Single-residue swaps in a minibinder against ribonuclease VapC

The target is ribonuclease VapC from Cyanophyceae.

Target sequence: MGQLNLPDSARIYIDTSVVIYTIEVNPNYWQLLQPLWQKFQAGQVELITSELTLMESLVLPFRQSNINLITTYEQLLLSSVLQLIPVGLPILREAARLRATIPSLKTPDAIHAATAIATGCTQFLTNDGQLTVVTGLPVVILDEVLTS

Starting binder sequence: MSQEEAKRIMDRLYNEVMEARKNGDKKRADEVAQELRKFFLVWGYELEERRLRAAGLPTGAALRRVLQ

This is the structural model for those sequences.
């Protein structure tokens, strides 16, 4: 099993799947992601994500009326240490530009990509291979790390 | 509590979740998973508080968010 590359002080973007894998205690990704969370909790890396991640994370827990999960996601994402970036006009403008130039790129992915670019992230952790088409986005596919 | 000790606790809880899932005991798996999530969050806020205290900054806010 490969390991994530986690240099000290790295600015690392995490998409919704990373958050869900952690909170759901996903057996395929829990161990891979533990060094990420340990370094984040120790202040050795910065984790960045979008306000969109909060919305995407809460859909299923709301559908299930699972108050414990709703509370857990909100506690994680609204922490002052994890940087939850607003979906503001500059982000939306850049997301529109990305979609205009990449027809296959869907709106949620465009917002995540625009957010990572705007915040200077040096890694973008995801399992969504569609994001690899965004030129200049430093995508790290979790499944590829696991098999390396 | 040390970071190594916290890791041992989280590893133990993780293994309990996996064992309960393997045995088909969904109720226990969900209960232990919630315990693991809570420990994960509380420990993360404890580390934040230690860094704030070492820097001479106000403390307590992170822990209050978890304990609500």
């Amino acid at each position: 099993m490969g390991q994530l590359n986690l240099p000290d002080s790295a600015r690392i973007y995490i998409d919704t799947s990373v958050v869900i894998y952690t909170i759901e205690v996903n057996p395929n990704y829990w161990q891979l992601l533990q060094p990420l969370w340990q370094k984040f909790q120790a202040g050795q890396v910065e984790l960045i994500t979008s306000e969109l991640t909060l919305m995407e994370s809460l859909v299923l827990p709301f559908r299930q009326s699972n108050i414990n999960l709703i509370t857990t996601y909100e506690q994680l994402l609204l922490s002052s240490v994890l940087q939850l970036i607003p979906v503001g006009l500059p982000i939306l403008r850049e997301a529109a530009r990305l979609r205009a130039t990449i027809p296959s790129l869907k709106t949620p992915d465009a917002i995540h990509a625009a957010t990572a670019i705007a915040t200077g992230c040096t890694q973008f952790l995801t399992n969504d291979g569609q994001l690899t088409v965004v030129t200049g986005l430093p995508v790290v596919i979790l499944d590829e790390v696991l098999t390396s | 509590m040390s970071q190594e000790e916290a890791k041992r606790i989280m590893d133990r809880l993780y293994n309990e979740v996996m064992e309960a899932r393997k045995n088909g005991d969904k109720k226990r798996a969900d209960e232990v998973a919630q315990e693991l999530r809570k420990f994960f969050l509380v420990w993360g806020y404890e580390l934040e508080e230690r860094r704030l205290r070492a820097a001479g900054l106000p403390t307590g806010a992170a822990l209050r968010r978890v304990l609500q």

Nothing here is measured in the lab: both the structures and the effect of each swap come from a model's predictions.

Round 1 tests p.Arg51Trp in the binder's second helix, and the result is a large predicted loss. In the baseline, the best design so far, Arg51 rests against the target's Ala42 and Gly43, where a helix gives way to a loop. With tryptophan, the model cannot place the binder reliably. A rigid ring may fit this spot less well than a flexible, charged chain.

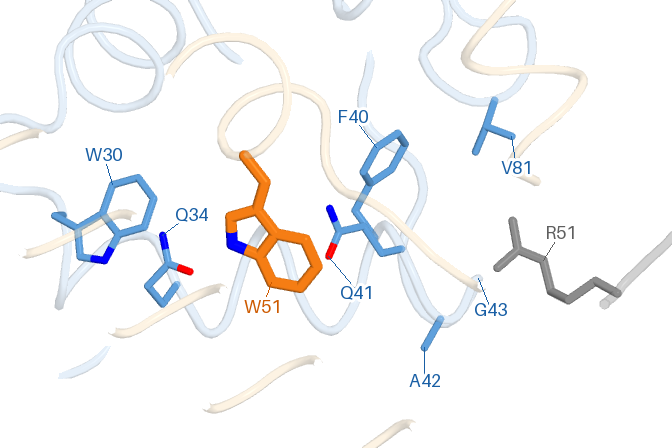
The p.Arg51Trp variant is overlaid on the baseline pose near target Gln41, Ala42 and Gly43, with the old side chain gray, the new one orange and target residues blue. These views use one predicted model apiece and draw its polar contacts as dashes; the text counts only contacts that most of the models share.

In round 2, p.Leu41His scores far below the baseline. Leu41, in the second helix, lies against the target's Thr72, Gln75 and Leu76, whereas histidine keeps only Gln75. The binder's Tyr45 also loses a hydrogen bond to the Gln75 backbone, and a new contact between binder Phe40 and target Trp30 does not compensate. The flat, polar ring probably covers this partly nonpolar surface poorly.

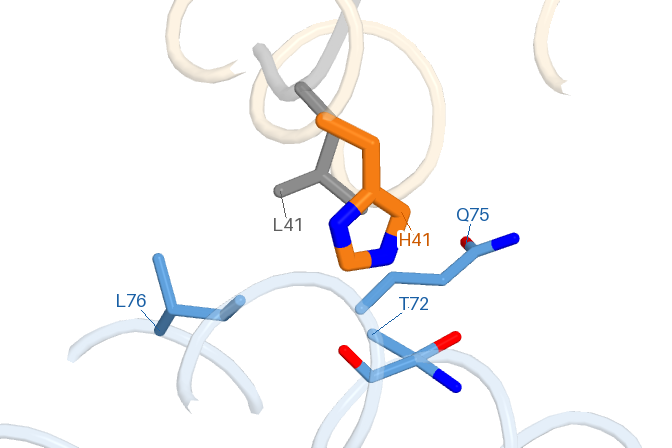
The p.Leu41His swap is shown with target Thr72, Gln75 and Leu76.

Round 3 introduces p.Tyr14Val in the first helix, and the variant is expected to be a much weaker binder. Tyr14 sits against the target's Val25 and Trp30; with valine, no dependable binding arrangement emerges. The short, branched side chain may be unable to reach what the ring covers.

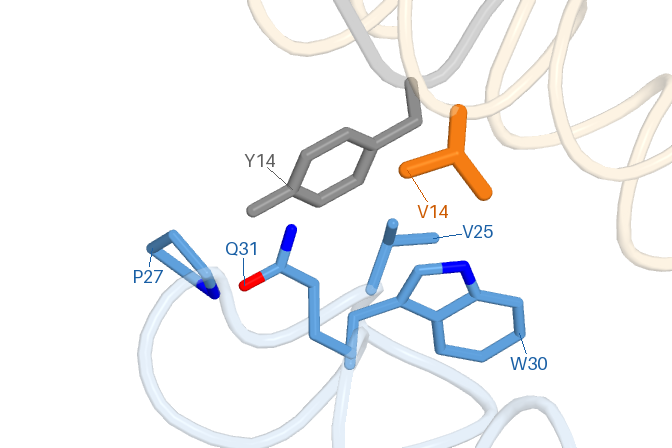
Target Val25, Pro27 and Trp30 are drawn around p.Tyr14Val.

The round 4 swap, p.Phe40Met, is computed to be unfavorable. From the second helix, Phe40 contacts the target's Thr22 and Trp37, and its backbone hydrogen-bonds to target Gln41. Methionine retains only Thr22. The binder's Gln3 and Tyr45 also lose their hydrogen bonds to the target backbone, and its Leu41 leaves target Thr72. An aromatic ring against Trp37 seems to help seat the surrounding interface.

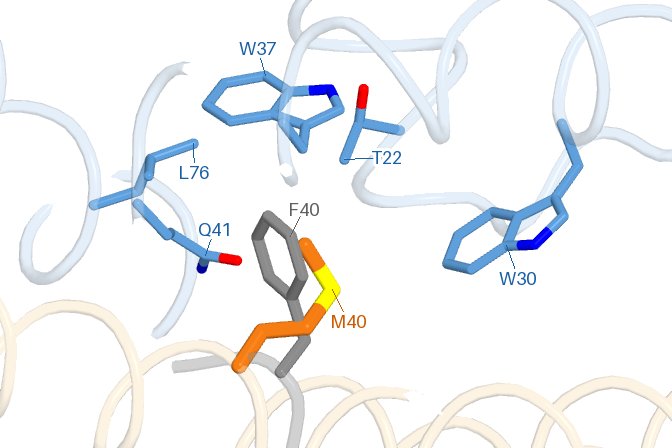
The p.Phe40Met swap appears beside target Thr22, Trp37 and Gln41.

Round 5 tries p.Arg51Tyr, which gives a large predicted loss. Arginine's contacts with target Ala42 and Gly43 give way to a complex whose arrangement is uncertain. Tyrosine is smaller and more polar than tryptophan, but that is apparently not enough to replace arginine.

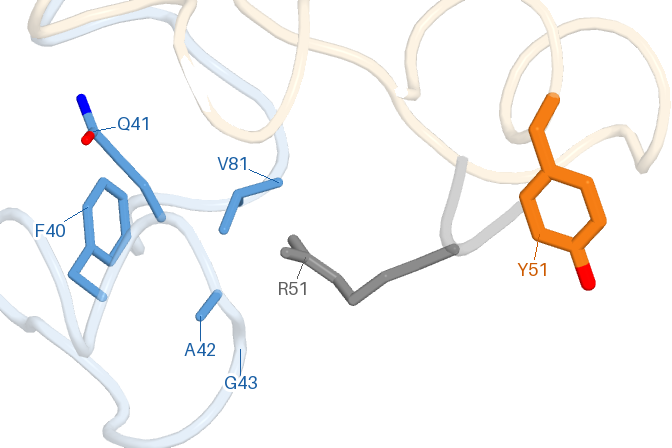
The p.Arg51Tyr variant is superimposed on the baseline pose near target Gln41, Ala42 and Gly43.

In round 6, p.Leu47Trp scores about level with the baseline, and it is not kept. Leu47, in the second helix, touches only the target's Gln41, while tryptophan also reaches Ala42, Gly43 and Val81. There is room for a large ring, but the wider contact brings no predicted benefit.

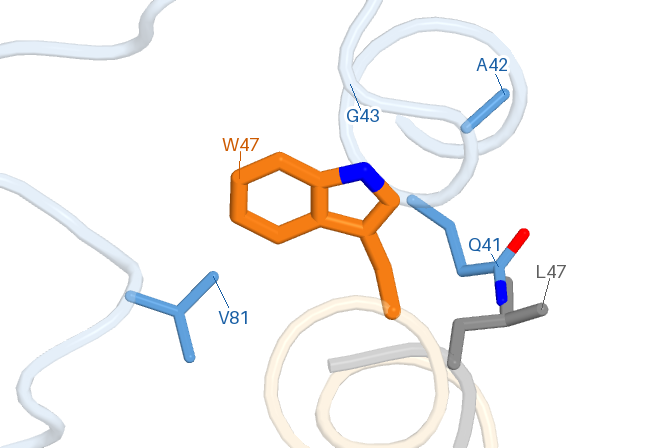
The p.Leu47Trp swap is shown with target Gln41, Ala42, Gly43 and Val81.

With p.Arg51Phe in round 7, the design is expected to be a far weaker binder. The model again finds no trustworthy placement once arginine is gone from beside target Ala42 and Gly43. All three aromatic replacements behave alike, which points to a need for arginine's flexibility or charge, although the contacts cannot say which.

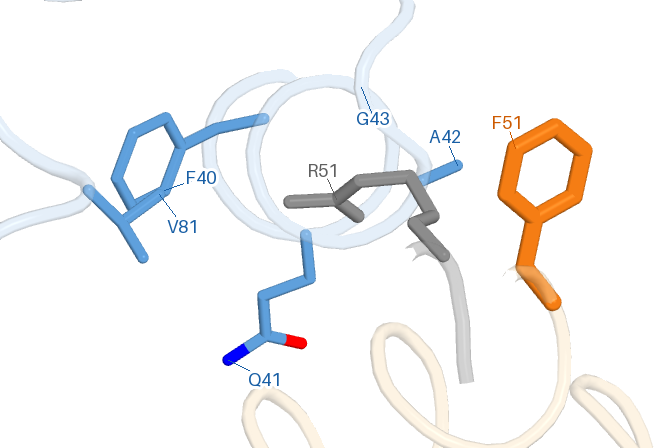
Target Gln41, Ala42 and Gly43 are drawn around p.Arg51Phe.

Round 8 tests p.Glu48Asn, which is computed to be roughly neutral and is not adopted. Glu48, in the second helix, hydrogen-bonds to the target's loop residue Ser80 and leans on Val81. Asparagine keeps only the Val81 contact, while binder Arg51 gains a hydrogen bond to the backbone of target Phe40. The Ser80 bond therefore looks dispensable, or at least replaceable.

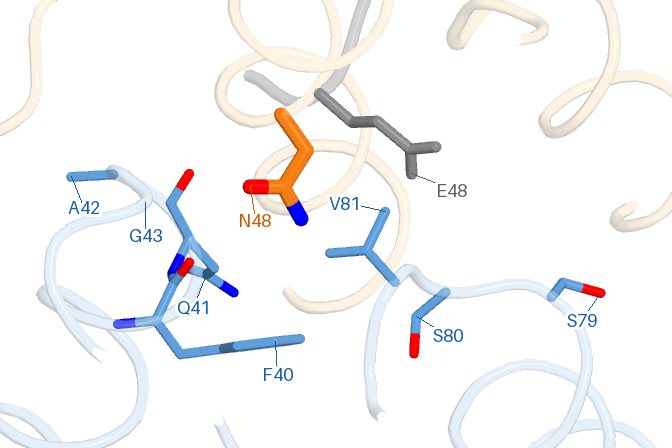
The p.Glu48Asn swap appears with target Phe40, Ser80 and Val81.

For p.Tyr14Trp, in round 9, the predicted loss is large. Tyrosine's fit against target Val25 and Trp30 is replaced by a binding arrangement too uncertain to interpret. Because smaller valine and larger tryptophan both fare badly, the site seems to need something close to tyrosine's shape.

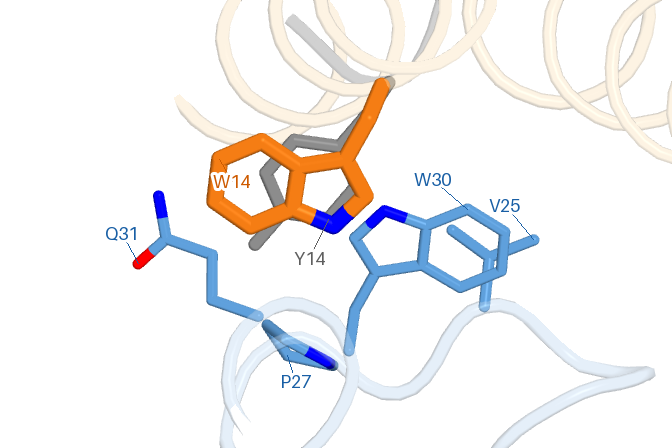
The p.Tyr14Trp swap is shown with target Val25, Pro27 and Trp30.

Round 10 makes the swap p.Ala33Arg, and it scores far below the baseline. Ala33, in the second helix, only grazes the target's Val25, and with arginine the binder has no reliable position. A long, charged side chain may crowd the loop that the binder's Tyr14 and Leu36 also contact.

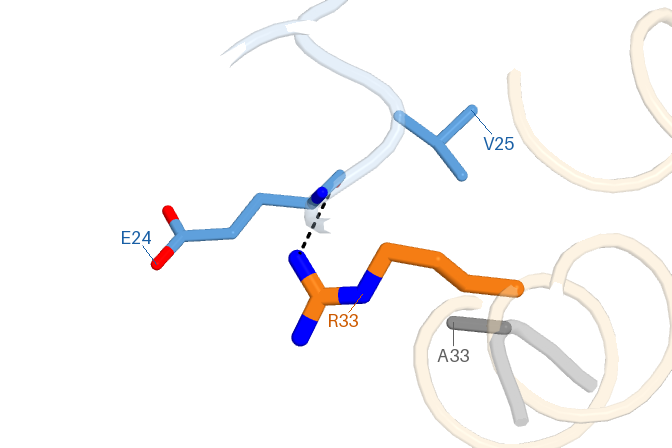
Target Glu24 and Val25 are drawn beside p.Ala33Arg.

In round 11, p.Gln3Leu makes little predicted difference, so the baseline stands. Gln3, at the start of the first helix, hydrogen-bonds to the backbone of target Gln38. Leucine's side chain cannot form that bond and finds no lasting contact, suggesting that the bond contributes little.

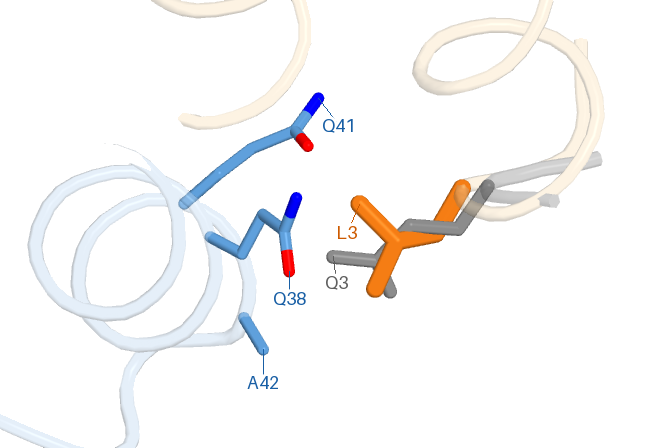
The p.Gln3Leu swap appears near target Gln38, Gln41 and Ala42.

Round 12 tests p.Leu41Tyr, which is computed to be strongly unfavorable. Leucine fits against target Thr72, Gln75 and Leu76, but the tyrosine variant cannot be placed with confidence. Together with the histidine result, this suggests a preference for a compact aliphatic side chain over a ring bearing polar groups.

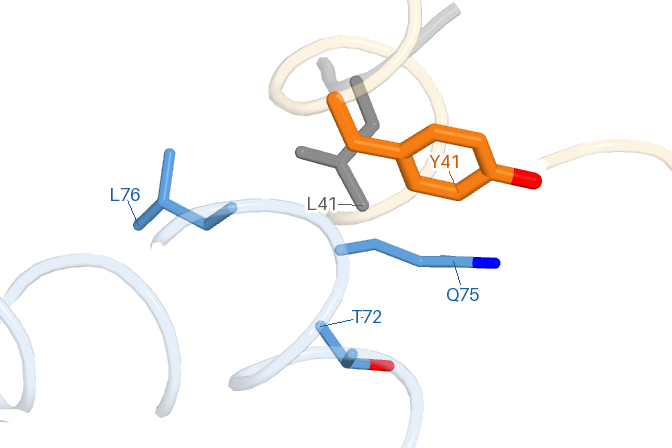
The p.Leu41Tyr swap is shown with target Thr72, Gln75 and Leu76.

Round 13 introduces p.Glu48Lys, a predicted gain that becomes the new baseline. Lysine keeps the contact with target Val81 and trades the Ser80 hydrogen bond for one to the backbone of Ser79. The binder's Trp43 also gains a hydrogen bond to target Gln41. Since asparagine changes little, removing the negative charge is probably insufficient; lysine's long reach and positive tip may be what suit the loop backbone.

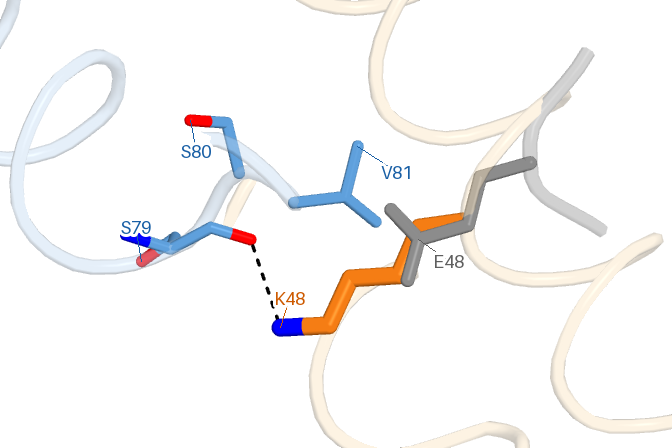
Target Ser79, Ser80 and Val81 are drawn around p.Glu48Lys.

In round 14, p.Arg37Ala scores far below this Lys48 baseline. Arg37, in the second helix, hydrogen-bonds to the backbone of target Ile23 and lies along Leu69 and Thr72, whereas alanine merely brushes Ile23 and Thr72. The binder's Gln34, Leu41 and Trp43 also lose their links to target Asn68, Thr72 and Gln41, respectively, although its Phe40 gains contact with that Gln41. Arginine appears to act as an anchor, with a polar tip for bonding and a long stem for packing.

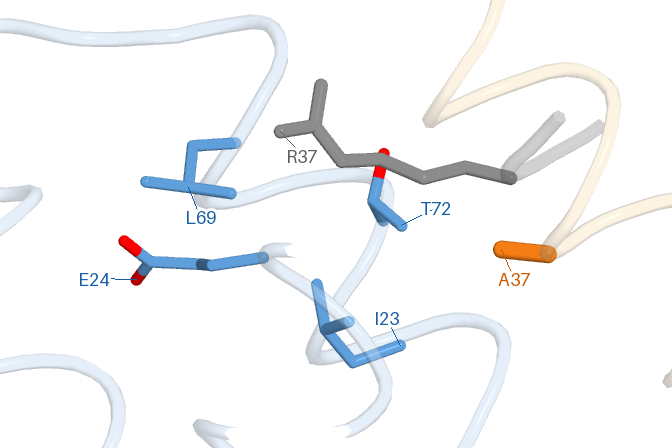
The p.Arg37Ala swap appears with target Ile23, Leu69 and Thr72.

The round 15 swap, p.Tyr45Met, scores about the same as the baseline and is set aside. Tyr45, in the second helix, rests on the target's Ser79, while methionine makes no persistent contact. The hydrogen bond from binder Trp43 to target Gln41 disappears too. Neither interaction seems essential in this design.

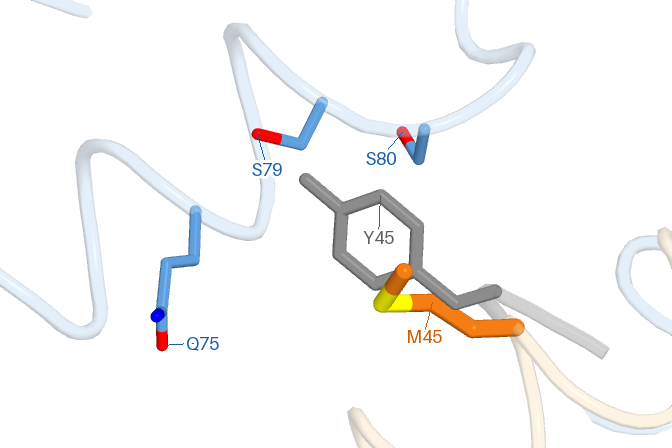
The p.Tyr45Met swap is shown with target Gln75, Ser79 and Ser80.

Round 16 tests p.Gly44Leu, and the variant is expected to be a much stronger binder. It becomes the baseline, with Lys48 retained. Gly44, in the second helix, scarcely reaches the target's Gln41, whereas leucine nestles against target Trp37, Phe40 and Gln41. The binder's Tyr45 gains contact with target Val81 and its Leu47 with target Phe40, and Gln3 forms a hydrogen bond to target Gln41 as Trp43 loses one. Leucine probably fills a gap beside the two aromatic rings, and it may also steady the helix, which glycine tends to loosen.

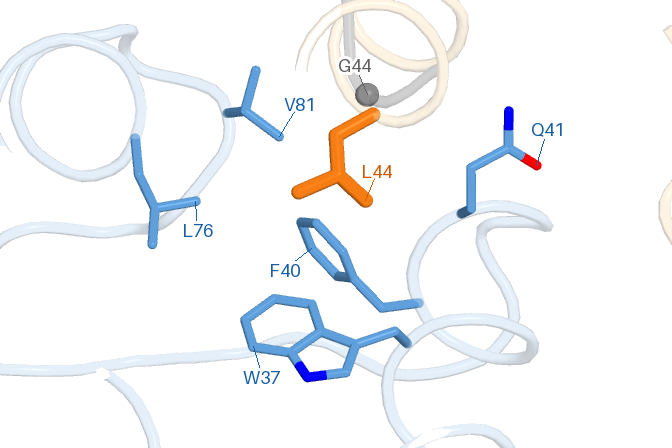
Target Trp37, Phe40 and Gln41 are drawn around p.Gly44Leu.

In round 17, p.Glu19Ala is computed to be essentially neutral and is not carried forward. Neither side chain at this first-helix position keeps any contact with the target, which is consistent with the lack of effect.

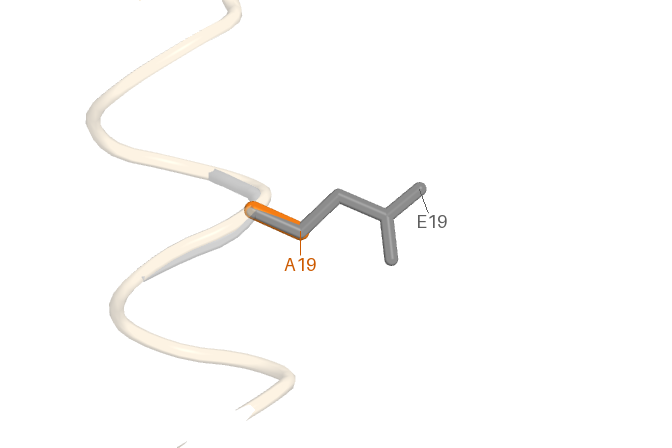
The p.Glu19Ala swap is shown with no target residue close enough to draw.

Round 18 tries p.Ala62Phe, with no clear predicted gain or loss, and the baseline is unchanged. Ala62, in the third helix, has no stable contact with the target, and phenylalanine only skims its Ser79. The ring probably buries too little surface to matter.

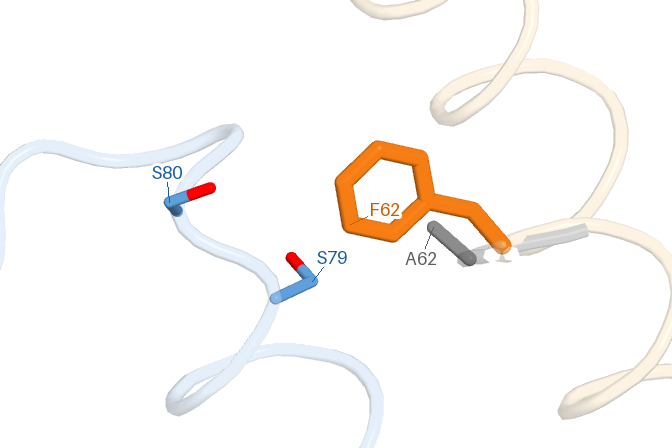
The p.Ala62Phe swap appears near target Ser79 and Ser80.

With p.Gln3Arg in round 19, the design scores on a par with the baseline, and the swap is not kept. Gln3 here hydrogen-bonds to target Gln41 and the Gln38 backbone. Arginine instead rests on target Ala42, and binder Phe40 loses a contact with target Ile23. As with leucine, giving up glutamine's bonds appears to cost little.

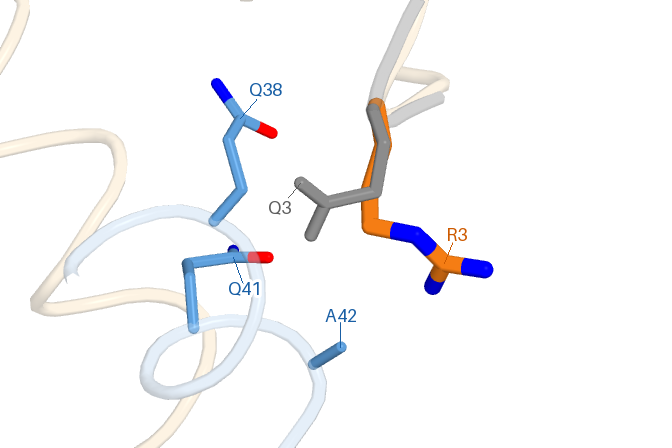
The p.Gln3Arg swap is shown with target Gln38, Gln41 and Ala42.

The best design overall comes from round 16 and carries p.Gly44Leu and p.Glu48Lys. It scores far above the starting design, and its interface is predicted with confidence.

Final binder sequence: MSQEEAKRIMDRLYNEVMEARKNGDKKRADEVAQELRKFFLVWLYELKERRLRAAGLPTGAALRRVLQ

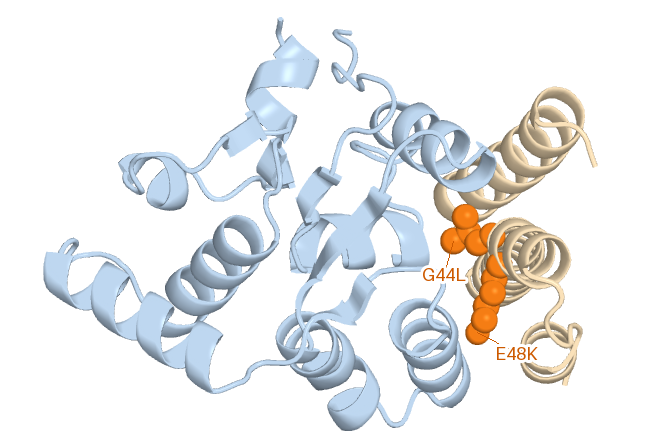
The whole final complex is shown with the target pale blue, the binder pale orange and the side chains that differ from the start as orange spheres.

For this target, the predictions favor a binder whose second helix presents a well-fitted nonpolar face. Leucine at binder position 44, against target Trp37, Phe40 and Gln41, gives the largest predicted gain. Next to it, the model prefers phenylalanine at 40, against target Thr22 and Trp37, and leucine at 41, against target Thr72, Gln75 and Leu76. From the first helix, tyrosine at 14 suits target Val25 and Trp30. Long, positively charged side chains are favored on either side of the nonpolar face: Arg37 reaching the target's Ile23 backbone, Lys48 reaching its Ser79 backbone, and Arg51 beside its Ala42 and Gly43.

The predictions argue against aromatic rings at binder position 51, histidine or tyrosine at 41, methionine at 40, valine or tryptophan at 14, alanine at 37 and arginine in place of the small Ala33. Positions 3, 19, 45, 47 and 62 tolerate the swaps tried without predicted benefit. Extra contact alone is thus not enough, and the model favors filling the space beside target Trp37 and Phe40 while preserving the anchors around it.